# Mutating a minibinder against hemerythrin

Target, hemerythrin from Desulfobacterales: MTAISWTDDILIHVDIIDNQHKKLLELLNDLYDAMNRGEDKEALVPTIAAMADYTFYHFMTEEKLFERFEYPEAVSHKKEHRYFAKQVTEFQNRFDRGETVLSEDILLFLKSWINNHVKKSDQKLGPFLNTRS

Starting binder, 83 residues: RAERRLRALLDALREVDERAAIRLERLFEFYLGDMDEEEQAEFVVRFGERLIRMSPPVGELFGVDAERLRRAAERGLERALRQ

This is the structural model for those sequences.
């Protein structure tokens, strides 16, 4: 199972966002490396929490920029953030209640969502922000 | 329950920085809109915990001292858990 490789074409050339994207990919790769080494699933929970924490920090950063610069696609972009928030919250709640265990499904969700966000949604944001700075 | 939890968290943050509390209130209004009451109540608690853990970068983002933000989030979370 492989994670996402960083490449320079992922850059949107907005330093704070690019740095955050690098950190998100590092966290995702760390999670997948630990899983591939066969680390105990309960030991992976703090890493998933760290990813969720950083992802919400990333959302707050982007949404502040959307407001500051009146990004036309702000609402559609924020709906992607809201979907992530609901999915991760549902997983964490079910896990805390003992109703589910860490599975490939949540890991595949995290990989797919982050890849799409970094490579598609935020790529639309880059050109917009660079014409406003 | 969710509304009382959210108010507890926001009131504690407002004691430190009114603008930050307003920004978080807007964020919550958008994110909670797709959640039922129990999901909302749990999201608020997890977000309080997240603010505690992420105080340095979030404090910088909001222009609030990180330690003051952390302590406010701790107070707000404690109050919220009593709801």
């Amino acid at each position: 199972m492989t994670a996402i490789s960083w490449t320079d074409d992922i850059l949107i050339h907005v330093d704070i966002i690019d740095n955050q994207h690098k950190k998100l990919l590092e966290l995702l790769n760390d999670l997948y490396d630990a899983m591939n080494r066969g680390e105990d699933k309960e030991a992976l929970v703090p890493t998933i929490a760290a990813m969720a924490d950083y992802t919400f920090y990333h959302f707050m950063t982007e949404e502040k920029l959307f407001e500051r610069f009146e990004y036309p696609e702000a609402v559609s972009h924020k709906k992607e953030h809201r979907y992530f928030a609901k999915q991760v919250t549902e997983f964490q709640n079910r896990f805390d209640r003992g109703e589910t265990v860490l599975s490939e499904d949540i890991l595949l969700f995290l990989k797919s969502w982050i890849n799409n966000h970094v490579k598609k949604s935020d790529q639309k944001l880059g050109p917009f922000l660079n014409t406003r700075s | 329950r969710a509304e009382r939890r959210l108010r507890a968290l926001l009131d504690a943050l407002r004691e430190v920085d009114e603008r930050a509390a307003i920004r978080l209130e807007r964020l919550f209004e958008f994110y909670l809109g797709d959640m039922d009451e129990e999901e909302q109540a749990e999201f608020v608690v997890r977000f309080g915990e997240r603010l505690i853990r992420m105080s340095p970068p979030v404090g910088e983002l909001f222009g609030v001292d990180a330690e003051r933000l952390r302590r406010a989030a701790e107070r707000g979370l404690e109050r919220a858990l009593r709801q």

The site is a helical surface of the target. Phe56, Tyr57 and Met60 form a hydrophobic patch, bordered by charged residues including Asp53, Glu63, Lys64 and Arg82. The binder meets it with helices 2 and 3. All structures and binding outcomes here are computed, not measured.

Every mutation is in the binder, and each variant is built on and compared with the template, the best design so far.

## Variant 1

We begin with p.Met35Glu, p.Met54Thr and p.Pro57Arg. Met35, in a loop, grazes target Lys86. Met54 lies against target Asp53, Tyr54 and Tyr57, and Pro57 shares that last ring. The predicted binding outlook is strongly negative. No reliable placement emerges, so the contacts cannot tell us which mutation matters.

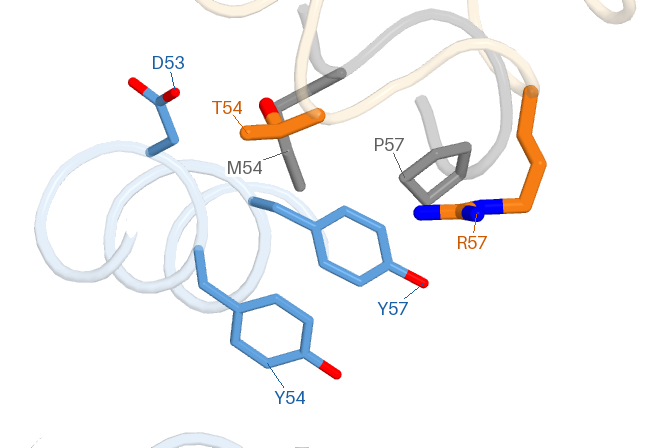
p.Met54Thr and p.Pro57Arg overlaid on the template's pose near target Asp53, Tyr54 and Tyr57, with old side chains gray, new ones orange and target residues blue. Dashes in these pictures mark polar contacts in a single prediction; a bond that most other predictions lack is treated as absent in the text.

## Variant 2

Next come p.Phe30Gln and p.Arg53Asn. Phe30 rests against target Lys78, Lys79 and Arg82, while Arg53 forms a salt bridge with target Asp53. The modelled complex seems far more loosely bound. Gln30 retains only Arg82, and Asn53 hardly reaches the aspartate. Losing both the ring's cover over those long side chains and a charge pair is the likely cost.

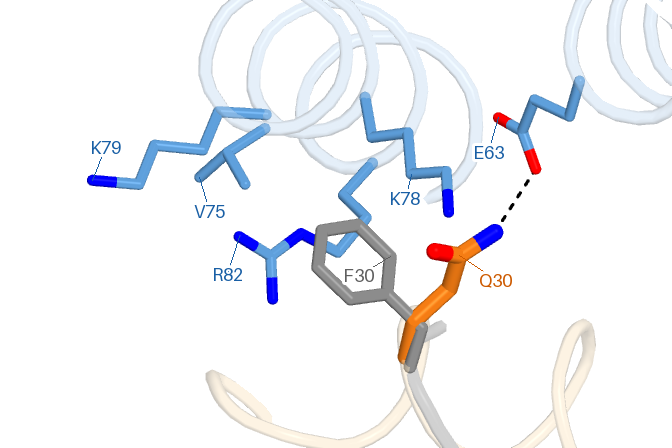
p.Phe30Gln with target Lys78, Lys79 and Arg82.

## Variant 3

Here the mutations are p.Arg23Glu and p.Phe28Leu. Arg23 brushes target Lys64, and Phe28 has no lasting target contact. There is reason to expect that the pair makes binding stronger. Glu23 forms a salt bridge with Lys64, while Leu28 stays off the interface. Exchanging a like charge for an opposite one is the plausible gain, though it is not isolated. Both mutations enter the template.

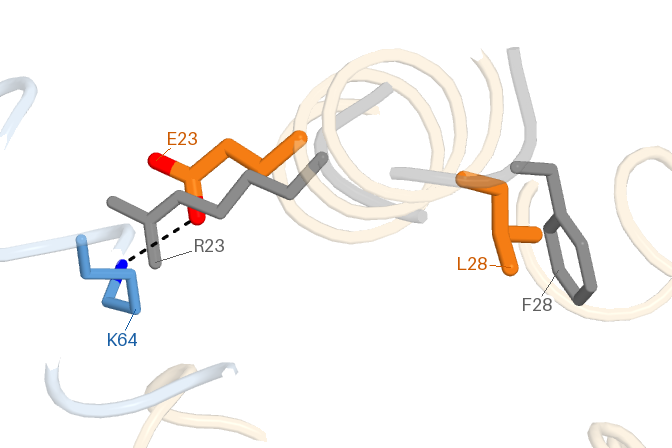
p.Arg23Glu and p.Phe28Leu with target Lys64.

## Variant 4

With p.Phe30Pro and p.Arg53Asn, we revisit the ring on target Lys78, Lys79 and Arg82 and the bridge to target Asp53. This variant likely ranks below the template as a binder. Pro30 only skims Arg82, and Asn53 holds no steady contact. Proline offers little surface and may also disturb helix 2.

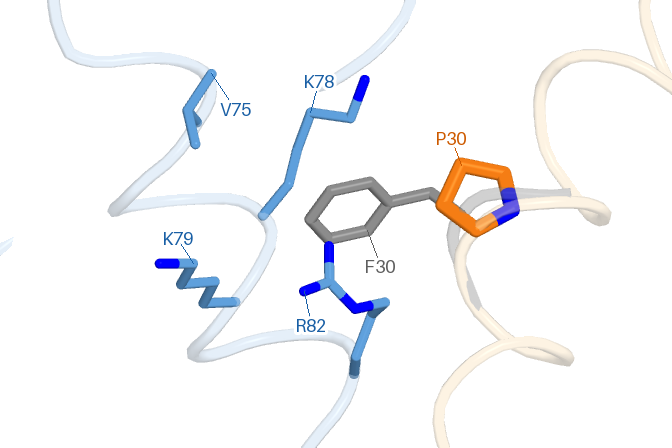
p.Phe30Pro with target Lys78, Lys79 and Arg82.

## Variant 5

This variant combines p.Phe30Met, p.Glu42Asp and p.Leu61Ile. Phe30 covers the same basic patch, Glu42 meets target Asn93 and Arg97, and Leu61 nestles among target Tyr57, Met60, Thr61 and Lys64. The binding outlook is likely negative. Asp42 keeps both partners, but Met30 trades Lys79 for target Glu63, and Ile61 loses Met60. Both replacements are hydrophobic, so shape may matter too.

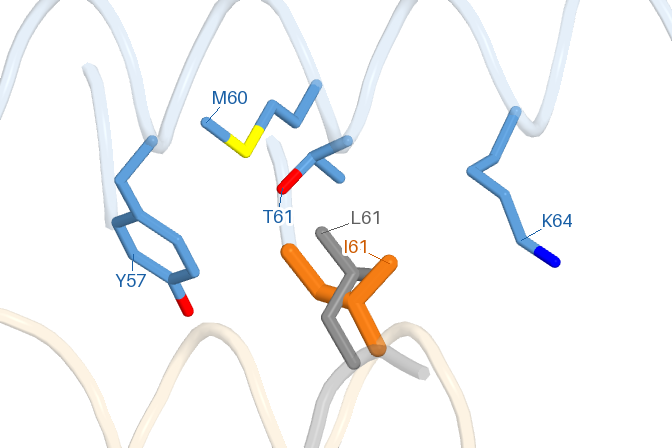
p.Leu61Ile with target Tyr57, Met60, Thr61 and Lys64.

## Variant 6

Now p.Met54Gln and p.Phe62Glu replace the methionine beside target Asp53, Tyr54 and Tyr57 and the ring against target Met60 and Lys64. The predicted complex seems much more loosely bound. Gln54 loses Tyr57, Glu62 disengages, and binder Leu61 also slips off Tyr57. Polar groups probably make poor partners for this hydrophobic patch.

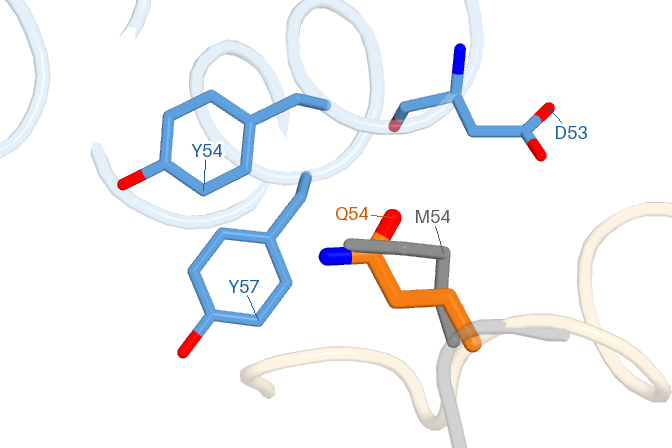
p.Met54Gln with target Asp53, Tyr54 and Tyr57.

## Variant 7

The mutations are p.Arg53Lys, p.Val58Ile and p.Leu61Asn. Arg53 pairs with target Asp53, Val58 touches target Met60, and Leu61 spans target Tyr57, Met60, Thr61 and Lys64. We can expect weaker binding. Lys53 and Ile58 preserve their contacts, whereas Asn61 makes only a hydrogen bond to Thr61. That bond probably cannot repay the leucine's lost packing.

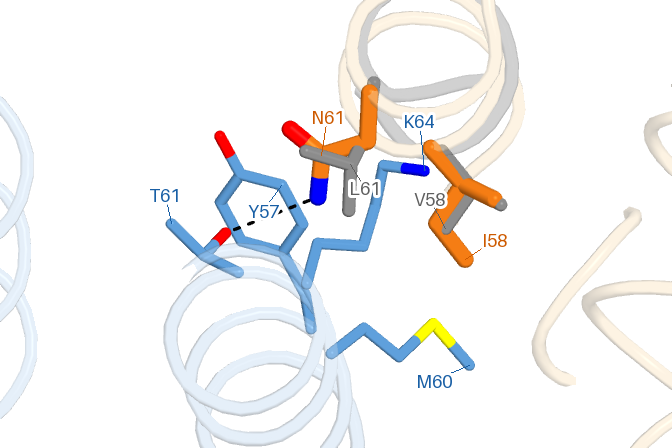
p.Leu61Asn and p.Val58Ile with target Tyr57, Met60, Thr61 and Lys64.

## Variant 8

Here we have p.Glu39Gln, p.Pro56Asp and p.Pro57Arg. Glu39 bridges to target Lys86, Pro56 has no steady partner, and Pro57 touches target Tyr57. The variant likely ranks above the template as a binder.

Arg57 lies against both target Tyr54 and Tyr57, a good setting for its flat, charged tip. Gln39 gives up the bridge and Asp56 stays free, while binder Arg50 exchanges its bridge to target Asp53 for a hydrogen bond to target Thr89. Broader tyrosine contact or removing prolines from helix 3 could contribute. All three mutations are carried forward.

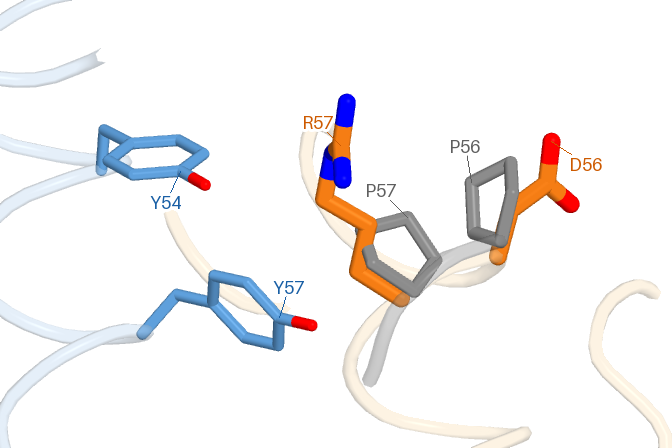
p.Pro57Arg and p.Pro56Asp with target Tyr54 and Tyr57.

## Variant 9

Next are p.Leu24Met and p.Leu27Glu. Both leucines lightly touch target Met60, and Leu27 also brushes target Glu63. The binding outlook is likely negative. Met24 loses contact, and Glu27 sits against Glu63, suggesting repulsion between the carboxylates.

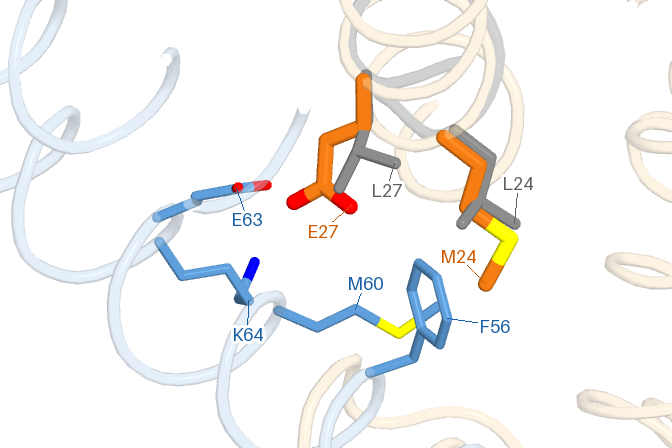
p.Leu27Glu and p.Leu24Met with target Met60, Glu63 and Lys64.

## Variant 10

This variant carries p.Ile22Glu and p.Phe43Tyr. Ile22 is off the interface, while Phe43 contacts target Phe56, Ala85 and Thr89. The modelled complex seems about as tightly bound as before. Glu22 remains free, and Tyr43 keeps Ala85 and Thr89 but loses Phe56. Binder Leu51 picks up that ring, perhaps compensating.

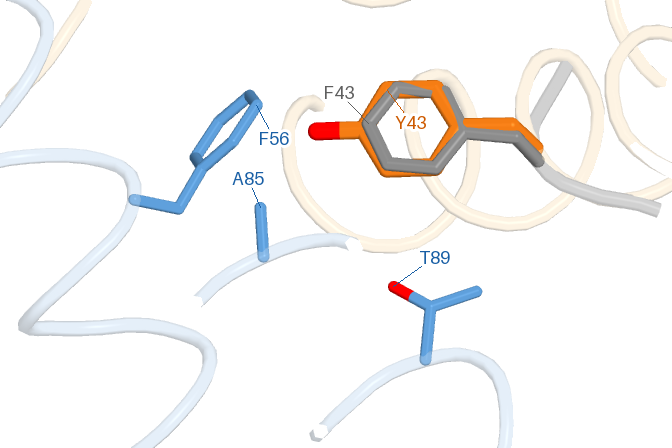
p.Phe43Tyr with target Phe56, Ala85 and Thr89.

## Variant 11

Now p.Leu24Met joins p.Met35Leu. Leu24 grazes target Met60, and Met35 leans on target Lys86. There is reason to expect binding that is neither stronger nor weaker. Met24 again loses contact, while Leu35 takes over against the lysine. This apparent tolerance of Met24 points to Glu27 as the liability in variant 9.

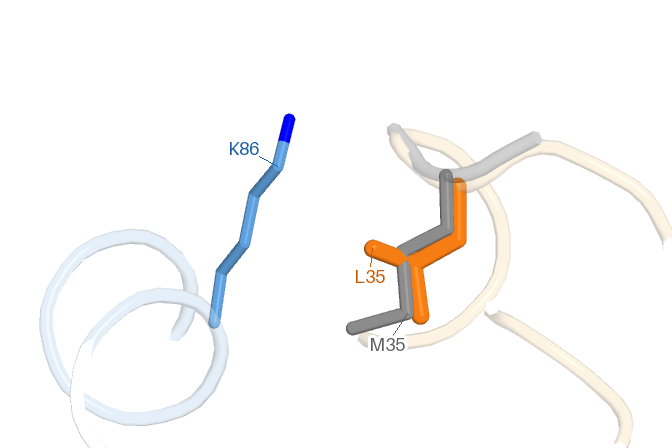
p.Met35Leu with target Lys86.

## Variant 12

The mutations are p.Met35Glu, p.Met54Thr and p.Phe62Gln. Met35 touches target Lys86, Met54 target Asp53, Tyr54 and Tyr57, and Phe62 target Met60 and Lys64. The variant likely ranks far below the template as a binder. Its position on the target is unresolved. Lost hydrophobic surface is a reasonable suspect, but Glu35 and Thr54, also paired in variant 1, are never separated.

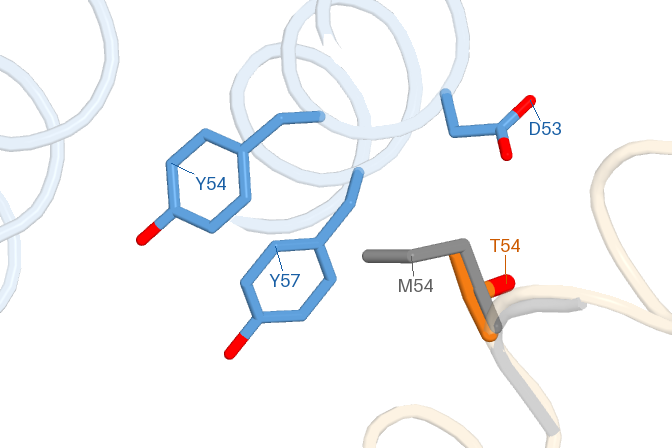
p.Met54Thr overlaid on the template's pose near target Asp53, Tyr54 and Tyr57.

## Variant 13

Here p.Leu27Arg accompanies p.Arg46Ala. Leu27 skims target Met60 and Glu63. Arg46 lies along target Thr89 and Gln92, hydrogen-bonds to Asn93 and bridges to Asp96. The binding outlook is likely neutral. Ala46 keeps only a trace of contact, but Arg27 gains salt bridges to target Glu63 and Glu67, despite nearing target Lys64. Gain and loss may cancel.

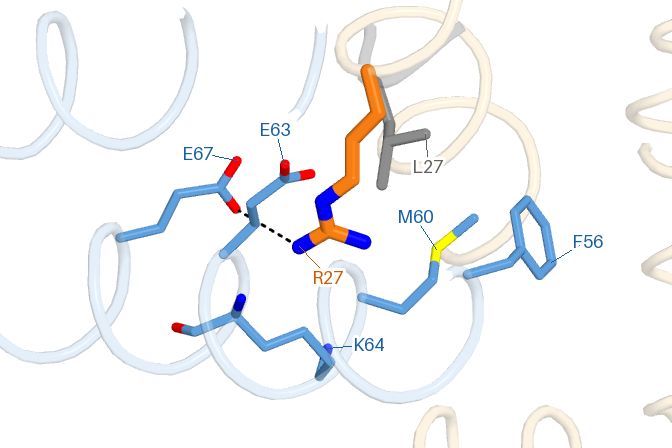
p.Leu27Arg with target Met60, Glu63, Lys64 and Glu67.

## Variant 14

Next come p.Glu42Asp and p.Phe62Ile. Glu42 hydrogen-bonds to target Asn93 and pairs with Arg97, and Phe62 rests on target Met60 and Lys64. The predicted complex seems about as tightly bound as the template's. Asp42 keeps Asn93 without the bridge, and Ile62 only brushes Met60. Binder Val58 regains Met60, so keeping this region hydrophobic may suffice.

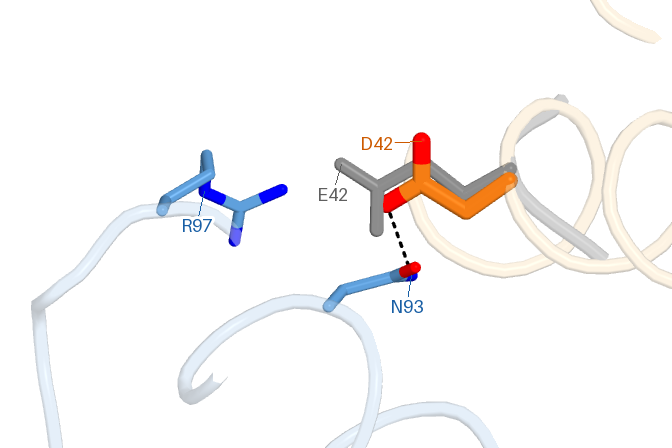
p.Glu42Asp with target Asn93 and Arg97.

## Variant 15

This variant combines p.Glu23Asn, p.Arg46Met and p.Leu61Gln. Glu23 and Arg46 bridge to target Lys64 and Asp96, respectively, and Leu61 sits amid target Tyr57, Met60, Thr61 and Lys64. We can expect much weaker binding. The model finds no trustworthy arrangement. Removing these charges along with the leucine plausibly costs too much at once.

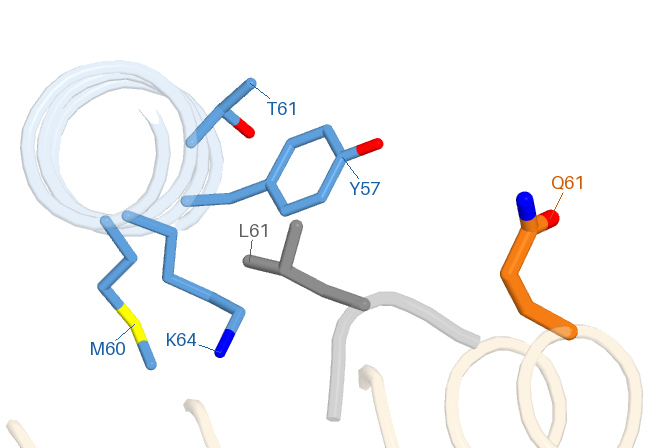
p.Leu61Gln overlaid on the template's pose near target Tyr57, Met60, Thr61 and Lys64.

## Variant 16

Now p.Met35Gln and p.Arg57His alter the contacts with target Lys86 and with target Tyr54 and Tyr57, respectively. The variant likely ranks alongside the template as a binder. Gln35 still lies against Lys86, and His57 keeps Tyr57 alone. Reaching Tyr54 from here appears optional.

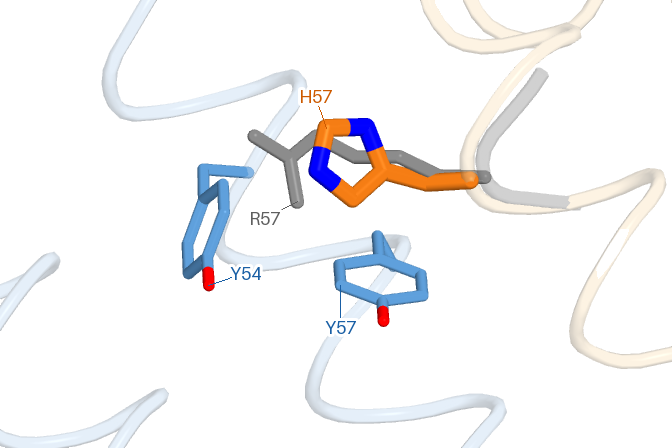
p.Arg57His with target Tyr54 and Tyr57.

## Variant 17

The mutations are p.Asp56Ala, p.Arg57Asp and p.Leu69Phe. Of the old residues, only Arg57 steadily touches the target, at Tyr54 and Tyr57. The binding outlook is likely neutral. Asp57 retains Tyr57, and Ala56 and Phe69 remain uninvolved. Since even charge reversal is tolerated, arginine's charge probably does not explain variant 8.

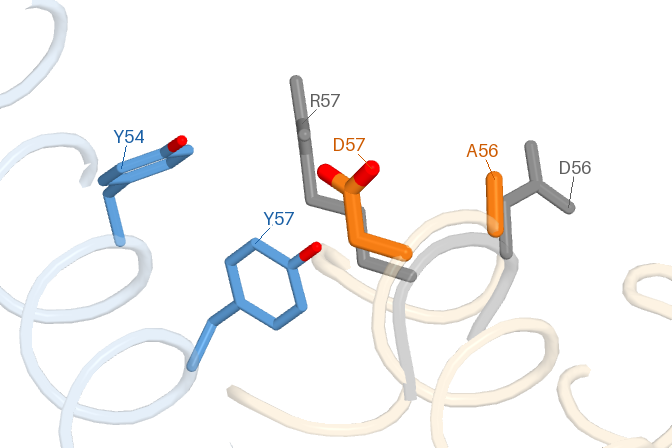
p.Arg57Asp and p.Asp56Ala with target Tyr54 and Tyr57.

## Variant 18

Here we have p.Glu42Arg, p.Phe43Tyr and p.Leu61Gly. Glu42 engages target Asn93 and Arg97, Phe43 target Phe56, Ala85 and Thr89, and Leu61 target Tyr57, Met60, Thr61 and Lys64. The modelled complex seems more loosely bound. Arg42 bridges to target Glu90 but approaches the positive Arg97. Tyr43 keeps only Thr89, and Gly61 just grazes Lys64. With Tyr43 tolerated earlier, the missing leucine and the charge clash are the likelier causes.

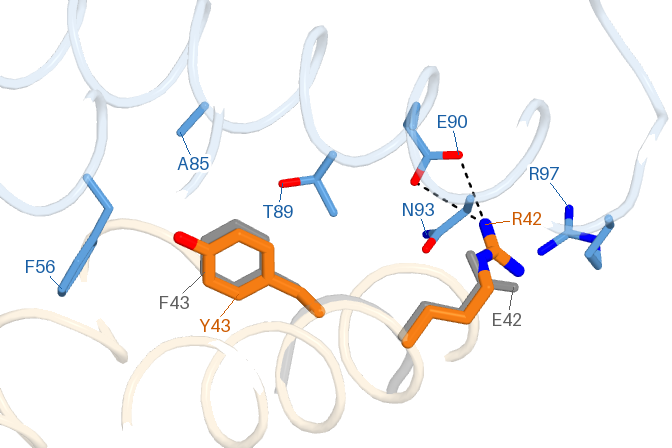
p.Glu42Arg and p.Phe43Tyr with target Phe56, Ala85, Thr89, Glu90, Asn93 and Arg97.

## What this target wants

The best design is variant 8, carrying p.Arg23Glu, p.Phe28Leu, p.Glu39Gln, p.Pro56Asp and p.Pro57Arg. Its interface is confidently modelled, and it is predicted to bind better than the start.

Final binder: RAERRLRALLDALREVDERAAIELERLLEFYLGDMDEEQQAEFVVRFGERLIRMSDRVGELFGVDAERLRRAAERGLERALRQ

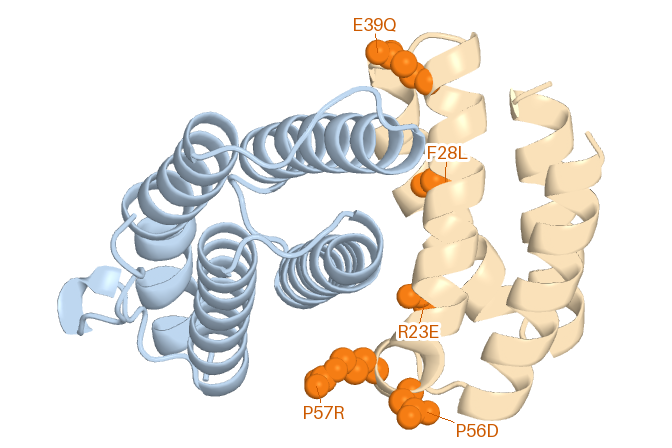
The final complex, with the target pale blue, the binder pale orange and side chains that differ from the start as orange spheres.

The predictions favor hydrophobic cover over target Tyr57 and Met60, supplied by binder Met54, Leu61 and a nonpolar residue at 62, with Phe30 across target Lys78, Lys79 and Arg82. Every variant replacing Phe30, Met54 or Leu61 fares worse, though always with other mutations present. Aromatic residues at binder positions 31 and 43 sit around target Phe56 and Ala85, although Tyr31 is never varied.

At the rim, they favor complementary charges: binder Glu23 opposite target Lys64, an acid at 42 near target Asn93 and Arg97, and basic residues at 26, 46 and 53 facing target Glu67, Asp96 and Asp53. Binder position 57 accepts varied side chains, and 35 accepts leucine or glutamine. The changes to avoid are polar residues at 54, 61 or 62, loss of the ring at 30, and an acid at 27 beside target Glu63.